Nanobody substitutions at the HicB interface

The surface of bacterial HicB covered by this nanobody comprised an acidic loop, a loop rich in aromatic residues and glycine, neighbouring strands, and one face of a helix carrying several carboxylates. Nothing was measured in the laboratory: all structures and effects on binding were predicted by computation.

The target sequence was: MKPEDRYHRFVRWSDEDQCYIGYCPDLYFGGTCHGEQEEATYAELCSIVRDEIAHRLAKGEVLPKPAVRATRDLDFAAA

The starting nanobody, 113 residues long, was: DVQLQASGGGSVQAGGSLRLSCVASQNDVFIYLWGWYRQVPGSQRERVALIDLRSASYAGSVEGRFTISRDNAKNSIYLQMNNLKPEDSAVYYCRAGVLGEYWGQGTQVTVSS

The predicted pose of the binder on its target:
């Protein structure tokens, strides 16, 4: 298991920005990267997260506890 | 909460230049993705530029004329607008993290012929 495996990462399309945006909410406020292609944006996101974790560990920092998890929108299911 | 202050707008003749600034008041998180947007009254808000740590992207109508940049030490981004045209007249807004629906007051840019 790699250190970054503990952190949920995802990519979503943004209508306002007309591109994909990558997120890792345990580590970053809001979006982290963007791109025209979903899979490439996810790869970029993973690279950014790996670099961040490597930097923090090299400095002896304690990593955040992973708190973000997938949830289902129950209101969507009821509609 | 992240509070944003956009500034640097004004009036300029066509062909001129302006530089917009946006500063975030919150220092306890890194903000990696920022955007500039603009809106003419009665129209939908348009994305002008995005910047993350590794790349920037632009709306086609401004590419080659506008440049987004960032200063992480100041929690700030900038928009250098060159060769301005009357159709660039709008209220310009910035967003940090491209989250939420808060847009603030923005800064007015007016380009006269």
């Amino acid at each position: 298991m790699k250190p970054e495996d503990r952190y949920h990462r995802f990519v979503r399309w943004s209508d306002e920005d007309q591109c994909y945006i990558g997120y890792c909410p345990d580590l970053y406020f809001g979006g982290t990267c963007h791109g025209e292609q979903e899979e490439a944006t996810y790869a970029e996101l993973c690279s950014i997260v790996r670099d961040e974790i490597a930097h923090r560990l090299a400095k002896g920092e304690v990593l955040p506890k992973p708190a973000v998890r997938a949830t289902r929108d129950l209101d969507f299911a009821a509609a | 909460d992240v509070q944003l202050q956009a500034s640097g707008g004004g009036s300029v003749q066509a062909g001129g230049s302006l530089r917009l600034s946006c500063v975030a008041s919150q220092n306890d998180v890194f903000i990696y993705l920022w955007g500039w947007y603009r809106q003419v009254p009665g129209s939908q808000r348009e994305r002008v530029a995005l910047i993350d740590l590794r790349s920037a992207s632009y709306a086609g109508s401004v590419e080659g004329r506008f440049t987004i940049s960032r200063d992480n030490a100041k929690n700030s981004i900038y928009l250098q607008m060159n060769n301005l045209k009357p159709e660039d007249s709008a209220v310009y807004y910035c967003r940090a993290g491209v989250l939420g629906e808060y847009w603030g007051q923005g800064t007015q840019v007016t380009v006269s012929s």

Numbering ran sequentially along each chain, without an antibody scheme. In the starting model, CDR1 rested on target Tyr28 and Phe29, with binder Leu33 against target Ile21, Gly31 and His34. In CDR2, Asp52 and Ser57 hydrogen-bonded to target His34, while binder Arg54 formed salt bridges with target Glu44 and Asp51. In CDR3, Arg95 paired with target Glu16, and Gly97 shared a backbone hydrogen bond with target Gly31. A script chose the substitutions, building each candidate on the best design so far.

The first candidate combined p.Tyr32Trp and p.Leu33Thr in CDR1 with p.Leu99Met in CDR3, and was a far poorer predicted binder. Binder Tyr32 had hydrogen-bonded to target Glu52, and Leu99 had lain against target Phe29 and Gly30. A small polar threonine may have been a poor replacement for the well-packed binder Leu33, but no reliable pose emerged to confirm this.

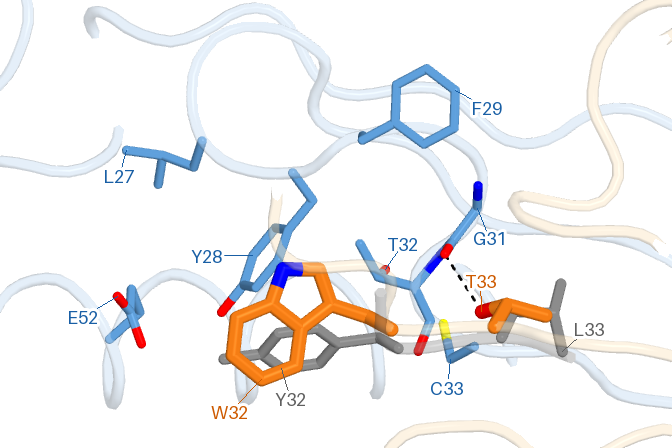
The substitutions p.Leu33Thr and p.Tyr32Trp, with old side chains in gray, new ones in orange, and target residues including Tyr28, Thr32 and Glu52 in blue. Only one of the repeated predictions is pictured each time, with dashes for its possible hydrogen bonds; the text goes by what most predictions agree on, which may be fewer bonds.

With p.Leu33Val, p.Leu50Glu and p.Leu99Phe came a much poorer predicted binder. Its placement on the target was uncertain. Binder Leu50 had touched target Asp17 and His34, so glutamate there could have been repelled by the aspartate, while valine shortened the reach of binder position 33.

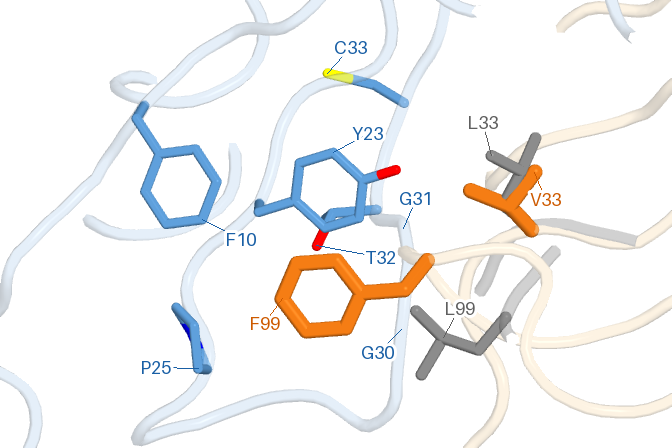
The p.Leu99Phe and p.Leu33Val variant laid onto the earlier pose, near target Tyr23, Gly30 and Gly31.

With p.Leu33Ala, p.Arg95Ile and p.Gly97Leu, the nanobody was a far poorer predicted binder. No dependable complex was obtained. The substitutions removed most of the binder side chain facing target Ile21, took away the charge paired with target Glu16, and added bulk where the two backbones met. Any of these could have contributed.

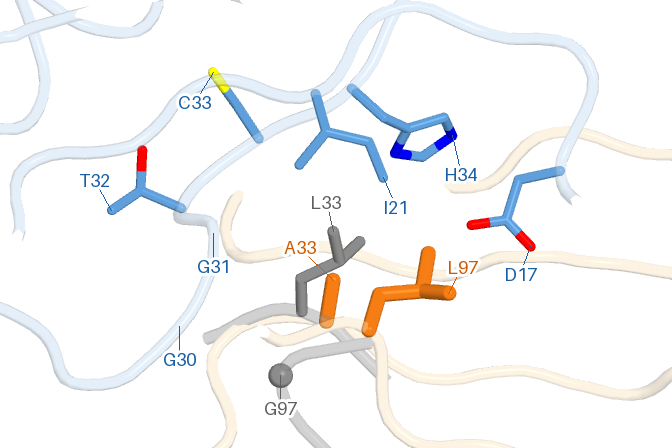
The sites of p.Leu33Ala and p.Gly97Leu beside target Ile21, Gly31 and His34.

Pairing p.Ser55Gln in CDR2 with p.Val98Tyr in CDR3 left predicted binding about the same. The glutamine hydrogen-bonded to the backbone of target His34, and the tyrosine traded packing against target Ile21 for a hydrogen bond to Asp17. These gains may have been offset at target Glu16, which lost contact with binder Trp103 and lay near the like charge of binder Glu101. The starting design was retained.

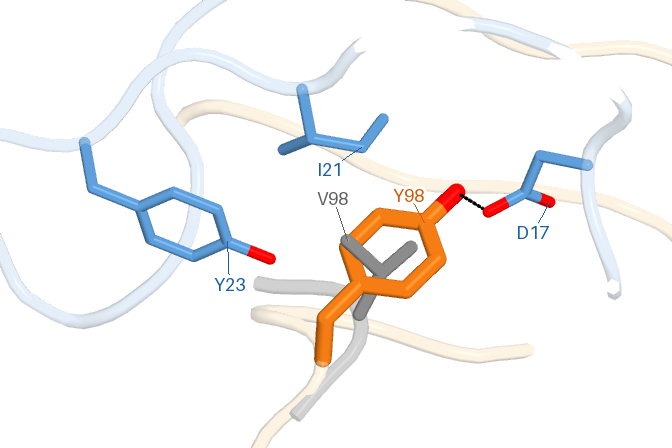
The substitution p.Val98Tyr with target Asp17, Ile21 and Tyr23.

The candidate carrying p.Ile31Trp and p.Ser55Arg was a better predicted binder and became the best design so far. Both original side chains had only grazed the target. Tryptophan now lay against target Phe29, and arginine reached the backbone of target His34. Binder Leu53 also gained a backbone hydrogen bond to target Thr32, although some packing elsewhere was lost. Longer reach plausibly helped, but neither substitution could be credited alone.

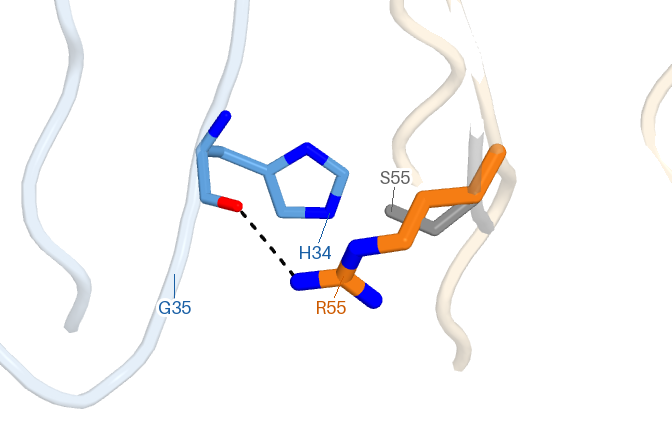
The substitution p.Ser55Arg next to target His34 and Gly35.

Adding p.Phe30Leu and p.Leu33Phe in CDR1 gave a better predicted binder, and both were carried forward. Binder position 30 made only marginal contact with target Phe29 before and after. The ring at binder position 33 retained target Ile21 and Gly31 and reached Asp17 and His34, though the backbone hydrogen bond to Gly31 disappeared. Broader packing may have compensated for that loss.

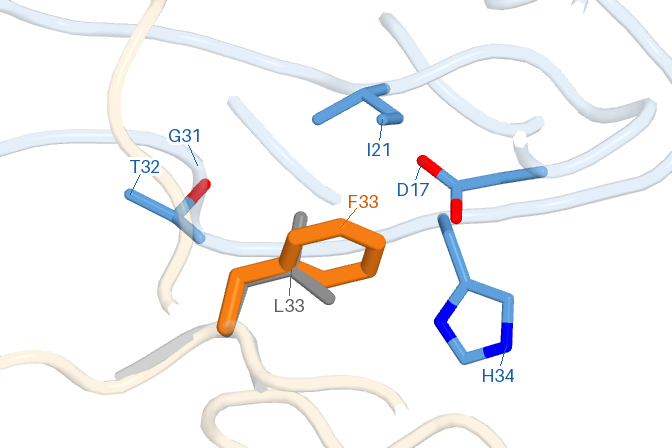
The substitution p.Leu33Phe among target Asp17, Ile21, Gly31 and His34.

Next, p.Tyr32Gly, p.Phe33Leu and p.Leu99Glu produced a better predicted binder, which became the best design so far. The restored leucine recovered its backbone bond to target Gly31, and the glutamate touched target Gly30. With the tyrosine gone from target Tyr28, binder Leu30 packed against that ring and target Glu52, and formed a backbone bond with target Phe29. Glycine may thus have let CDR1 settle closer, outweighing the contacts that CDR2 lost with target Thr32.

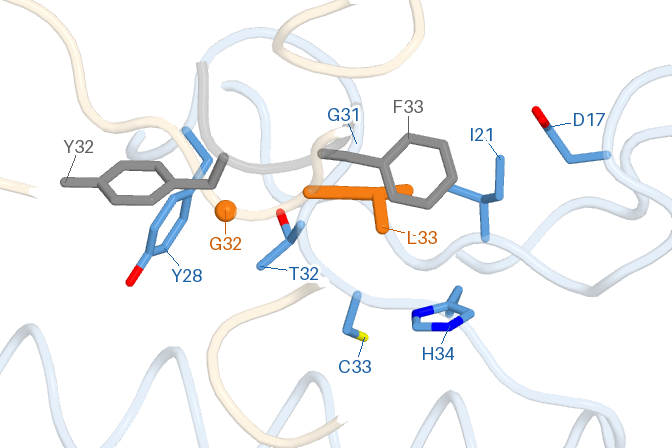
The substitutions p.Phe33Leu and p.Tyr32Gly with target Ile21, Tyr28, Gly31 and Thr32.

Introducing p.Ala56Thr and p.Gly97Ser made a far poorer predicted binder. Binder position 56 stayed at the fringe of target His34, whereas Ser97 lost glycine's backbone hydrogen bond to target Gly31. That made serine the likelier cause, perhaps because this close approach left little room for a side chain.

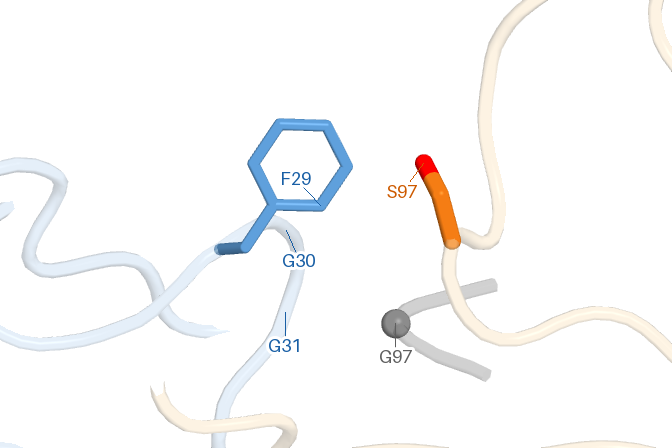
The substitution p.Gly97Ser opposite target Phe29, Gly30 and Gly31.

When p.Gly97Ser came with p.Leu30Phe, the result was a poorer predicted binder. Serine again lacked the bond to target Gly31. The phenylalanine gave up leucine's packing with target Tyr28 and Glu52 and its backbone bond to Phe29. Renewed CDR2 contacts with target Thr32 apparently did not make up the difference.

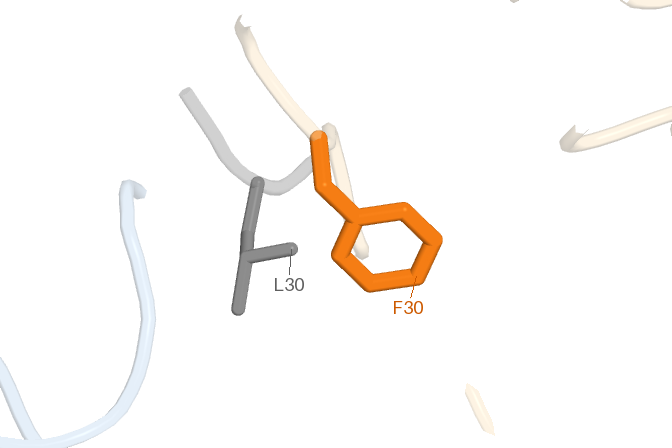
The substitution p.Leu30Phe, with the old binder laid onto the new pose and no target residue near enough to draw.

The combination of p.Asp52Tyr, p.Arg54Leu and p.Val98Ser was a much poorer predicted binder. Binder Asp52 had bonded to both the side chain and backbone of target His34, and Arg54 had engaged target Ser47 and Asp51; binder Val98 had been peripheral. The new pose was unreliable, so disruption of this polar network was only a likely explanation.

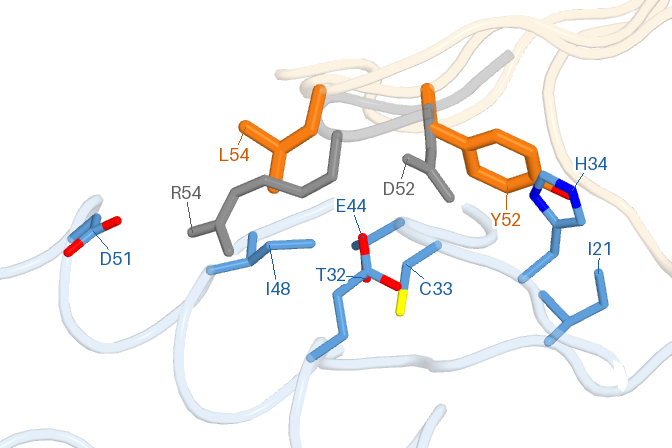
The substitutions p.Asp52Tyr and p.Arg54Leu near target His34, Glu44, Ile48 and Asp51.

Together, p.Gly32Pro, p.Arg54Tyr and p.Ser57Thr yielded a far poorer predicted binder. Threonine preserved the hydrogen bond to target His34, but tyrosine replaced the salt bridge to target Asp51 with a hydrogen bond. Proline packed against target Tyr28 and Thr32, while binder Leu30 and Leu33 both lost their backbone bonds to the target. A stiffened CDR1 and the missing positive charge were both plausible costs.

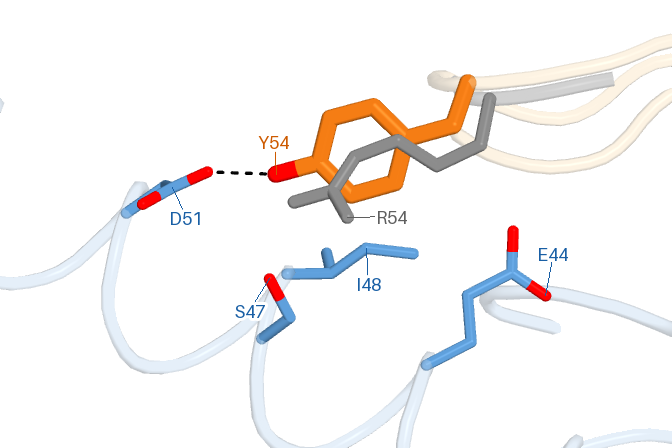
The substitution p.Arg54Tyr facing target Glu44, Ser47, Ile48 and Asp51.

The candidate with p.Val29Trp and p.Asp52Tyr was a far poorer predicted binder. It could not be placed with confidence. Binder Val29 had rested on target Phe29, and Asp52 on target Cys33 and His34. Large rings may have crowded either site, and the carboxylate that had bonded to the histidine was gone.

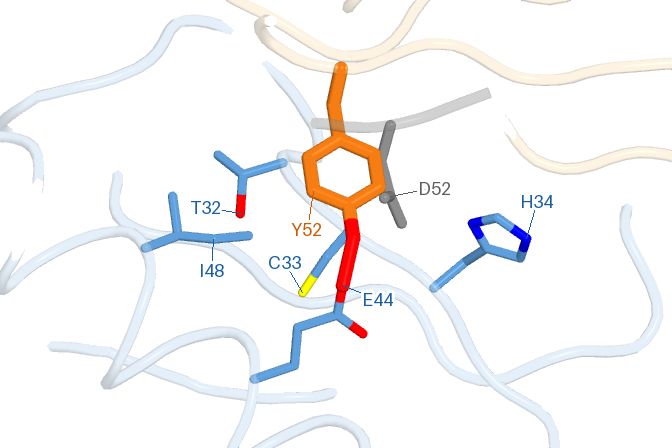
The substitution p.Asp52Tyr beside target Cys33, His34 and Glu44.

At the same positions, p.Val29Phe and p.Asp52Ser also gave a much poorer predicted binder. The new phenylalanine maintained contact with target Phe29. Serine still touched target Cys33 but made none of aspartate's hydrogen bonds to His34. This suggested that those bonds mattered more than relief from the nearby negative charge of target Glu44.

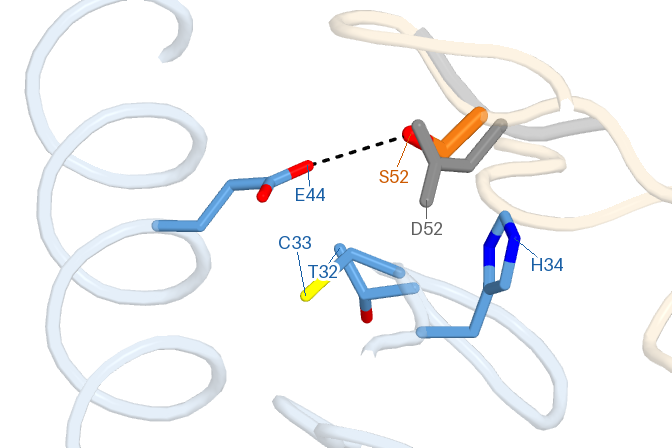
The substitution p.Asp52Ser with target Thr32, Cys33, His34 and Glu44.

Combining p.Trp31Ile, p.Gly97Ser and p.Glu99Arg resulted in a far poorer predicted binder. Isoleucine largely withdrew from target Phe29, arginine found no stable partner, and binder Leu30 and Tyr37 lost packing with target Glu52 and Asp17, respectively. Here the serine kept the backbone bond to target Gly31, so loss of that bond could not explain every setback involving Ser97.

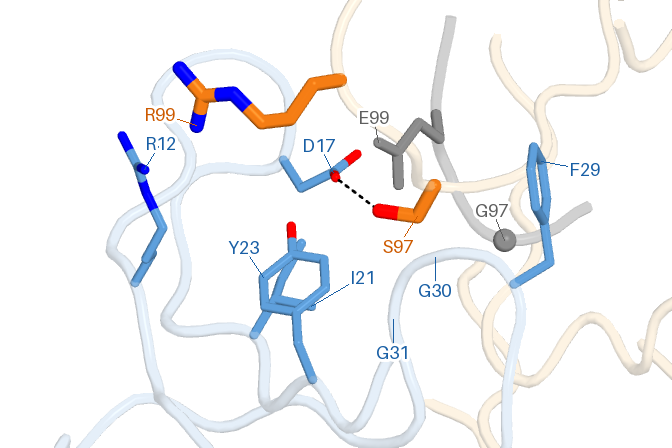
The substitutions p.Gly97Ser and p.Glu99Arg near target Tyr23, Phe29, Gly30 and Gly31.

In CDR1, p.Leu30Ala and p.Gly32Glu turned the nanobody into a far poorer predicted binder. Alanine lost leucine's packing against target Tyr28 and Glu52, along with the backbone bond to target Phe29. The glutamate leaned on target Tyr28, but a charged side chain was probably a poor exchange for the hydrophobic contact with that ring.

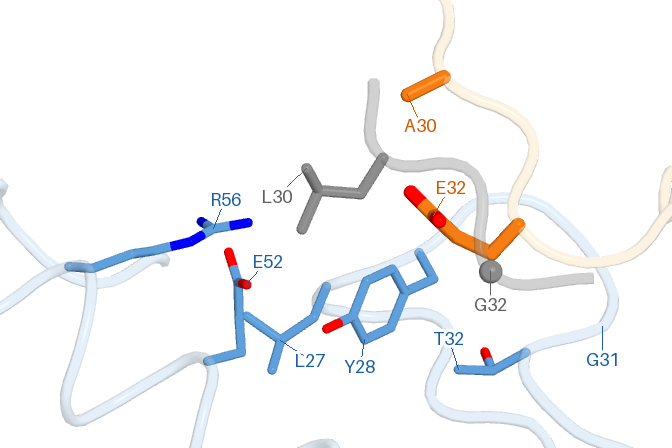
The substitutions p.Leu30Ala and p.Gly32Glu near target Tyr28, Thr32 and Glu52.

The pair p.Gly97Asp and p.Glu99Arg made a much poorer predicted binder. Locally, contacts grew: aspartate kept the backbone bond to target Gly31 and added a hydrogen bond to target Tyr23, while arginine engaged target Phe29. However, binder Arg95 lost its salt bridge to target Glu16, and Tyr37 its packing with target Asp17. A side chain at binder position 97 may have disturbed the fit against this acidic loop.

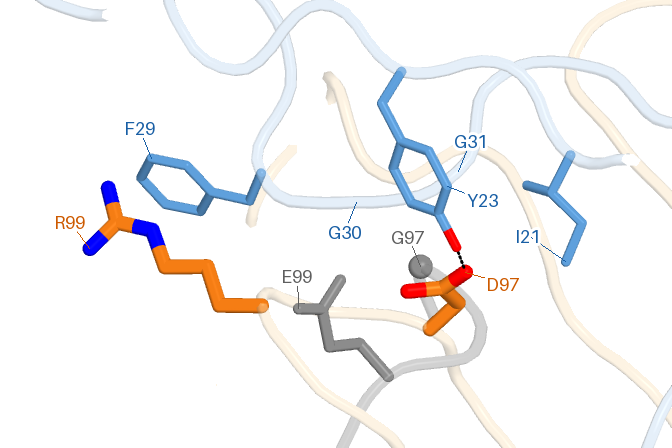
The substitutions p.Gly97Asp and p.Glu99Arg with target Tyr23, Phe29, Gly30 and Gly31.

Bringing together p.Trp31Ile, p.Arg55Ser and p.Glu99Arg gave a better predicted binder, and all three were carried forward. The two reversions gave up packing with target Phe29 and a bond to the backbone of target His34. In return, binder Arg99 lay across target Phe29 and Gly30, Leu33 reached target Cys33, and Leu53 moved from target Tyr28 to Ile48. The arginine may have taken over the tryptophan's role, and its charge plausibly suited an acidic target. It had accompanied poorer predictions when binder Gly97 was replaced, so any benefit seemed to depend on its neighbours.

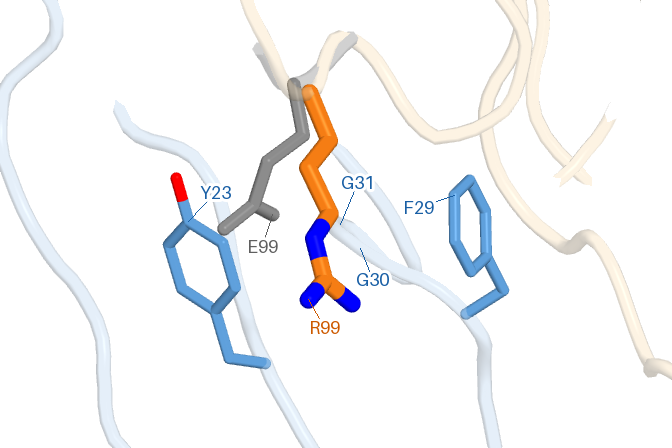
The substitution p.Glu99Arg beside target Tyr23, Phe29, Gly30 and Gly31.

A candidate bearing p.Gly32Val, p.Arg54Tyr and p.Gly97Arg was a far poorer predicted binder. Valine touched target Tyr28 and Thr32, and the new arginine formed salt bridges with target Glu16 and Asp17. Yet tyrosine kept only the packing against target Ile48, losing the bonds to Ser47 and Asp51, and binder Val98 replaced Arg99 against target Phe29 and Gly30. The added charge pairs apparently did not repay the lost helix contacts and the shift in CDR3.

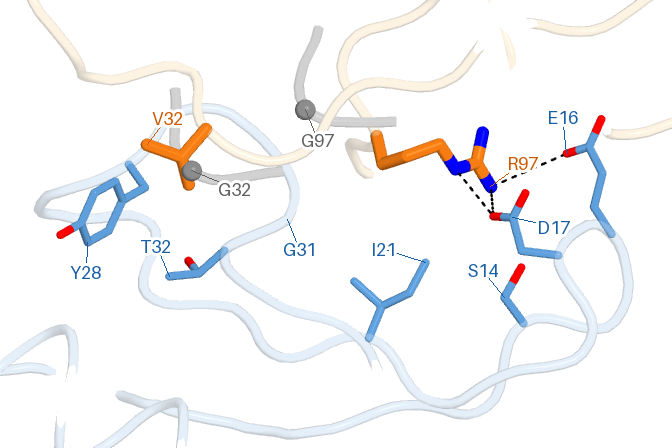
The substitutions p.Gly97Arg and p.Gly32Val with target Glu16, Asp17, Tyr28 and Thr32.

Making p.Leu30Ile and p.Arg99Leu led to a poorer predicted binder. Isoleucine kept target Tyr28 and the backbone bond to Phe29 but no longer reached target Glu52. The new leucine covered target Phe29 and Gly30 as arginine had. Contacts changed little, leaving the different branching at binder position 30 and the lost charge at 99 as tentative explanations.

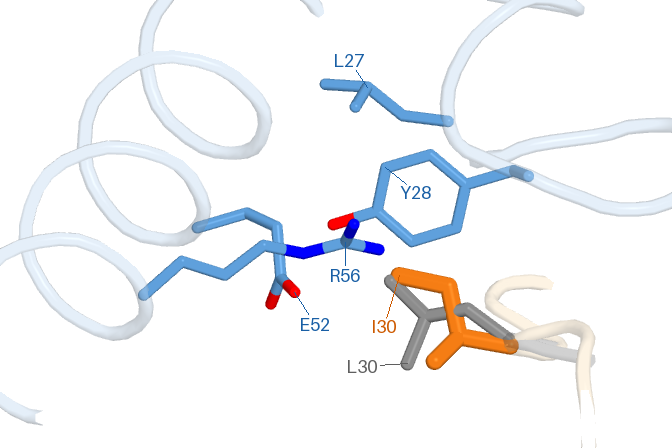
The substitution p.Leu30Ile near target Leu27, Tyr28, Glu52 and Arg56.

The best design overall was the one obtained with p.Trp31Ile, p.Arg55Ser and p.Glu99Arg. After the reversions, it differed from the start only by p.Phe30Leu, p.Tyr32Gly and p.Leu99Arg. It was a far better predicted binder than the starting nanobody, and its interface was modelled with confidence.

Its sequence was: DVQLQASGGGSVQAGGSLRLSCVASQNDVLIGLWGWYRQVPGSQRERVALIDLRSASYAGSVEGRFTISRDNAKNSIYLQMNNLKPEDSAVYYCRAGVRGEYWGQGTQVTVSS

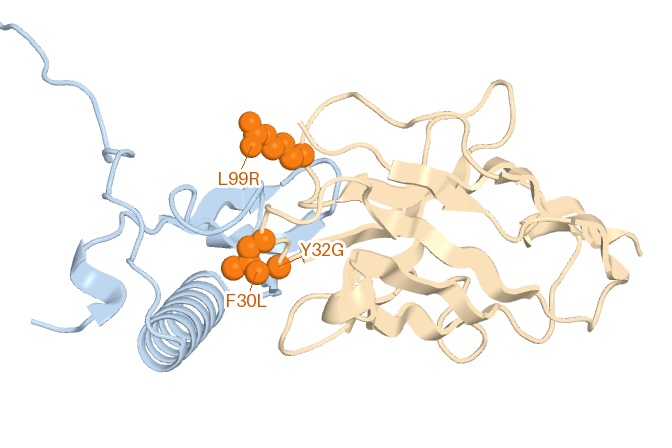
The whole final complex, with the target in pale blue, the binder in pale orange, and side chains that differ from the start as orange spheres.

Against this target, the predictions favored a binder whose backbone lay close along target Phe29 to Gly31, hydrogen-bonded through binder positions 30, 33 and 97. That arrangement went with leucine at 30 against target Tyr28 and Glu52, glycine at 32 and 97, and a sizeable hydrophobic residue at 33, leucine in the best design. In CDR2 they favored Asp52 for its bonds to target His34 and Arg54 for the acidic helix; in CDR3, Arg95 opposite target Glu16 and Arg99 over target Phe29 and Gly30. They disfavored shrinking binder position 33, replacing Asp52 or Arg54, and every side chain tried at 97, even those that made new contacts. Because the substitutions came in groups, these preferences remained inferences from the combinations tried.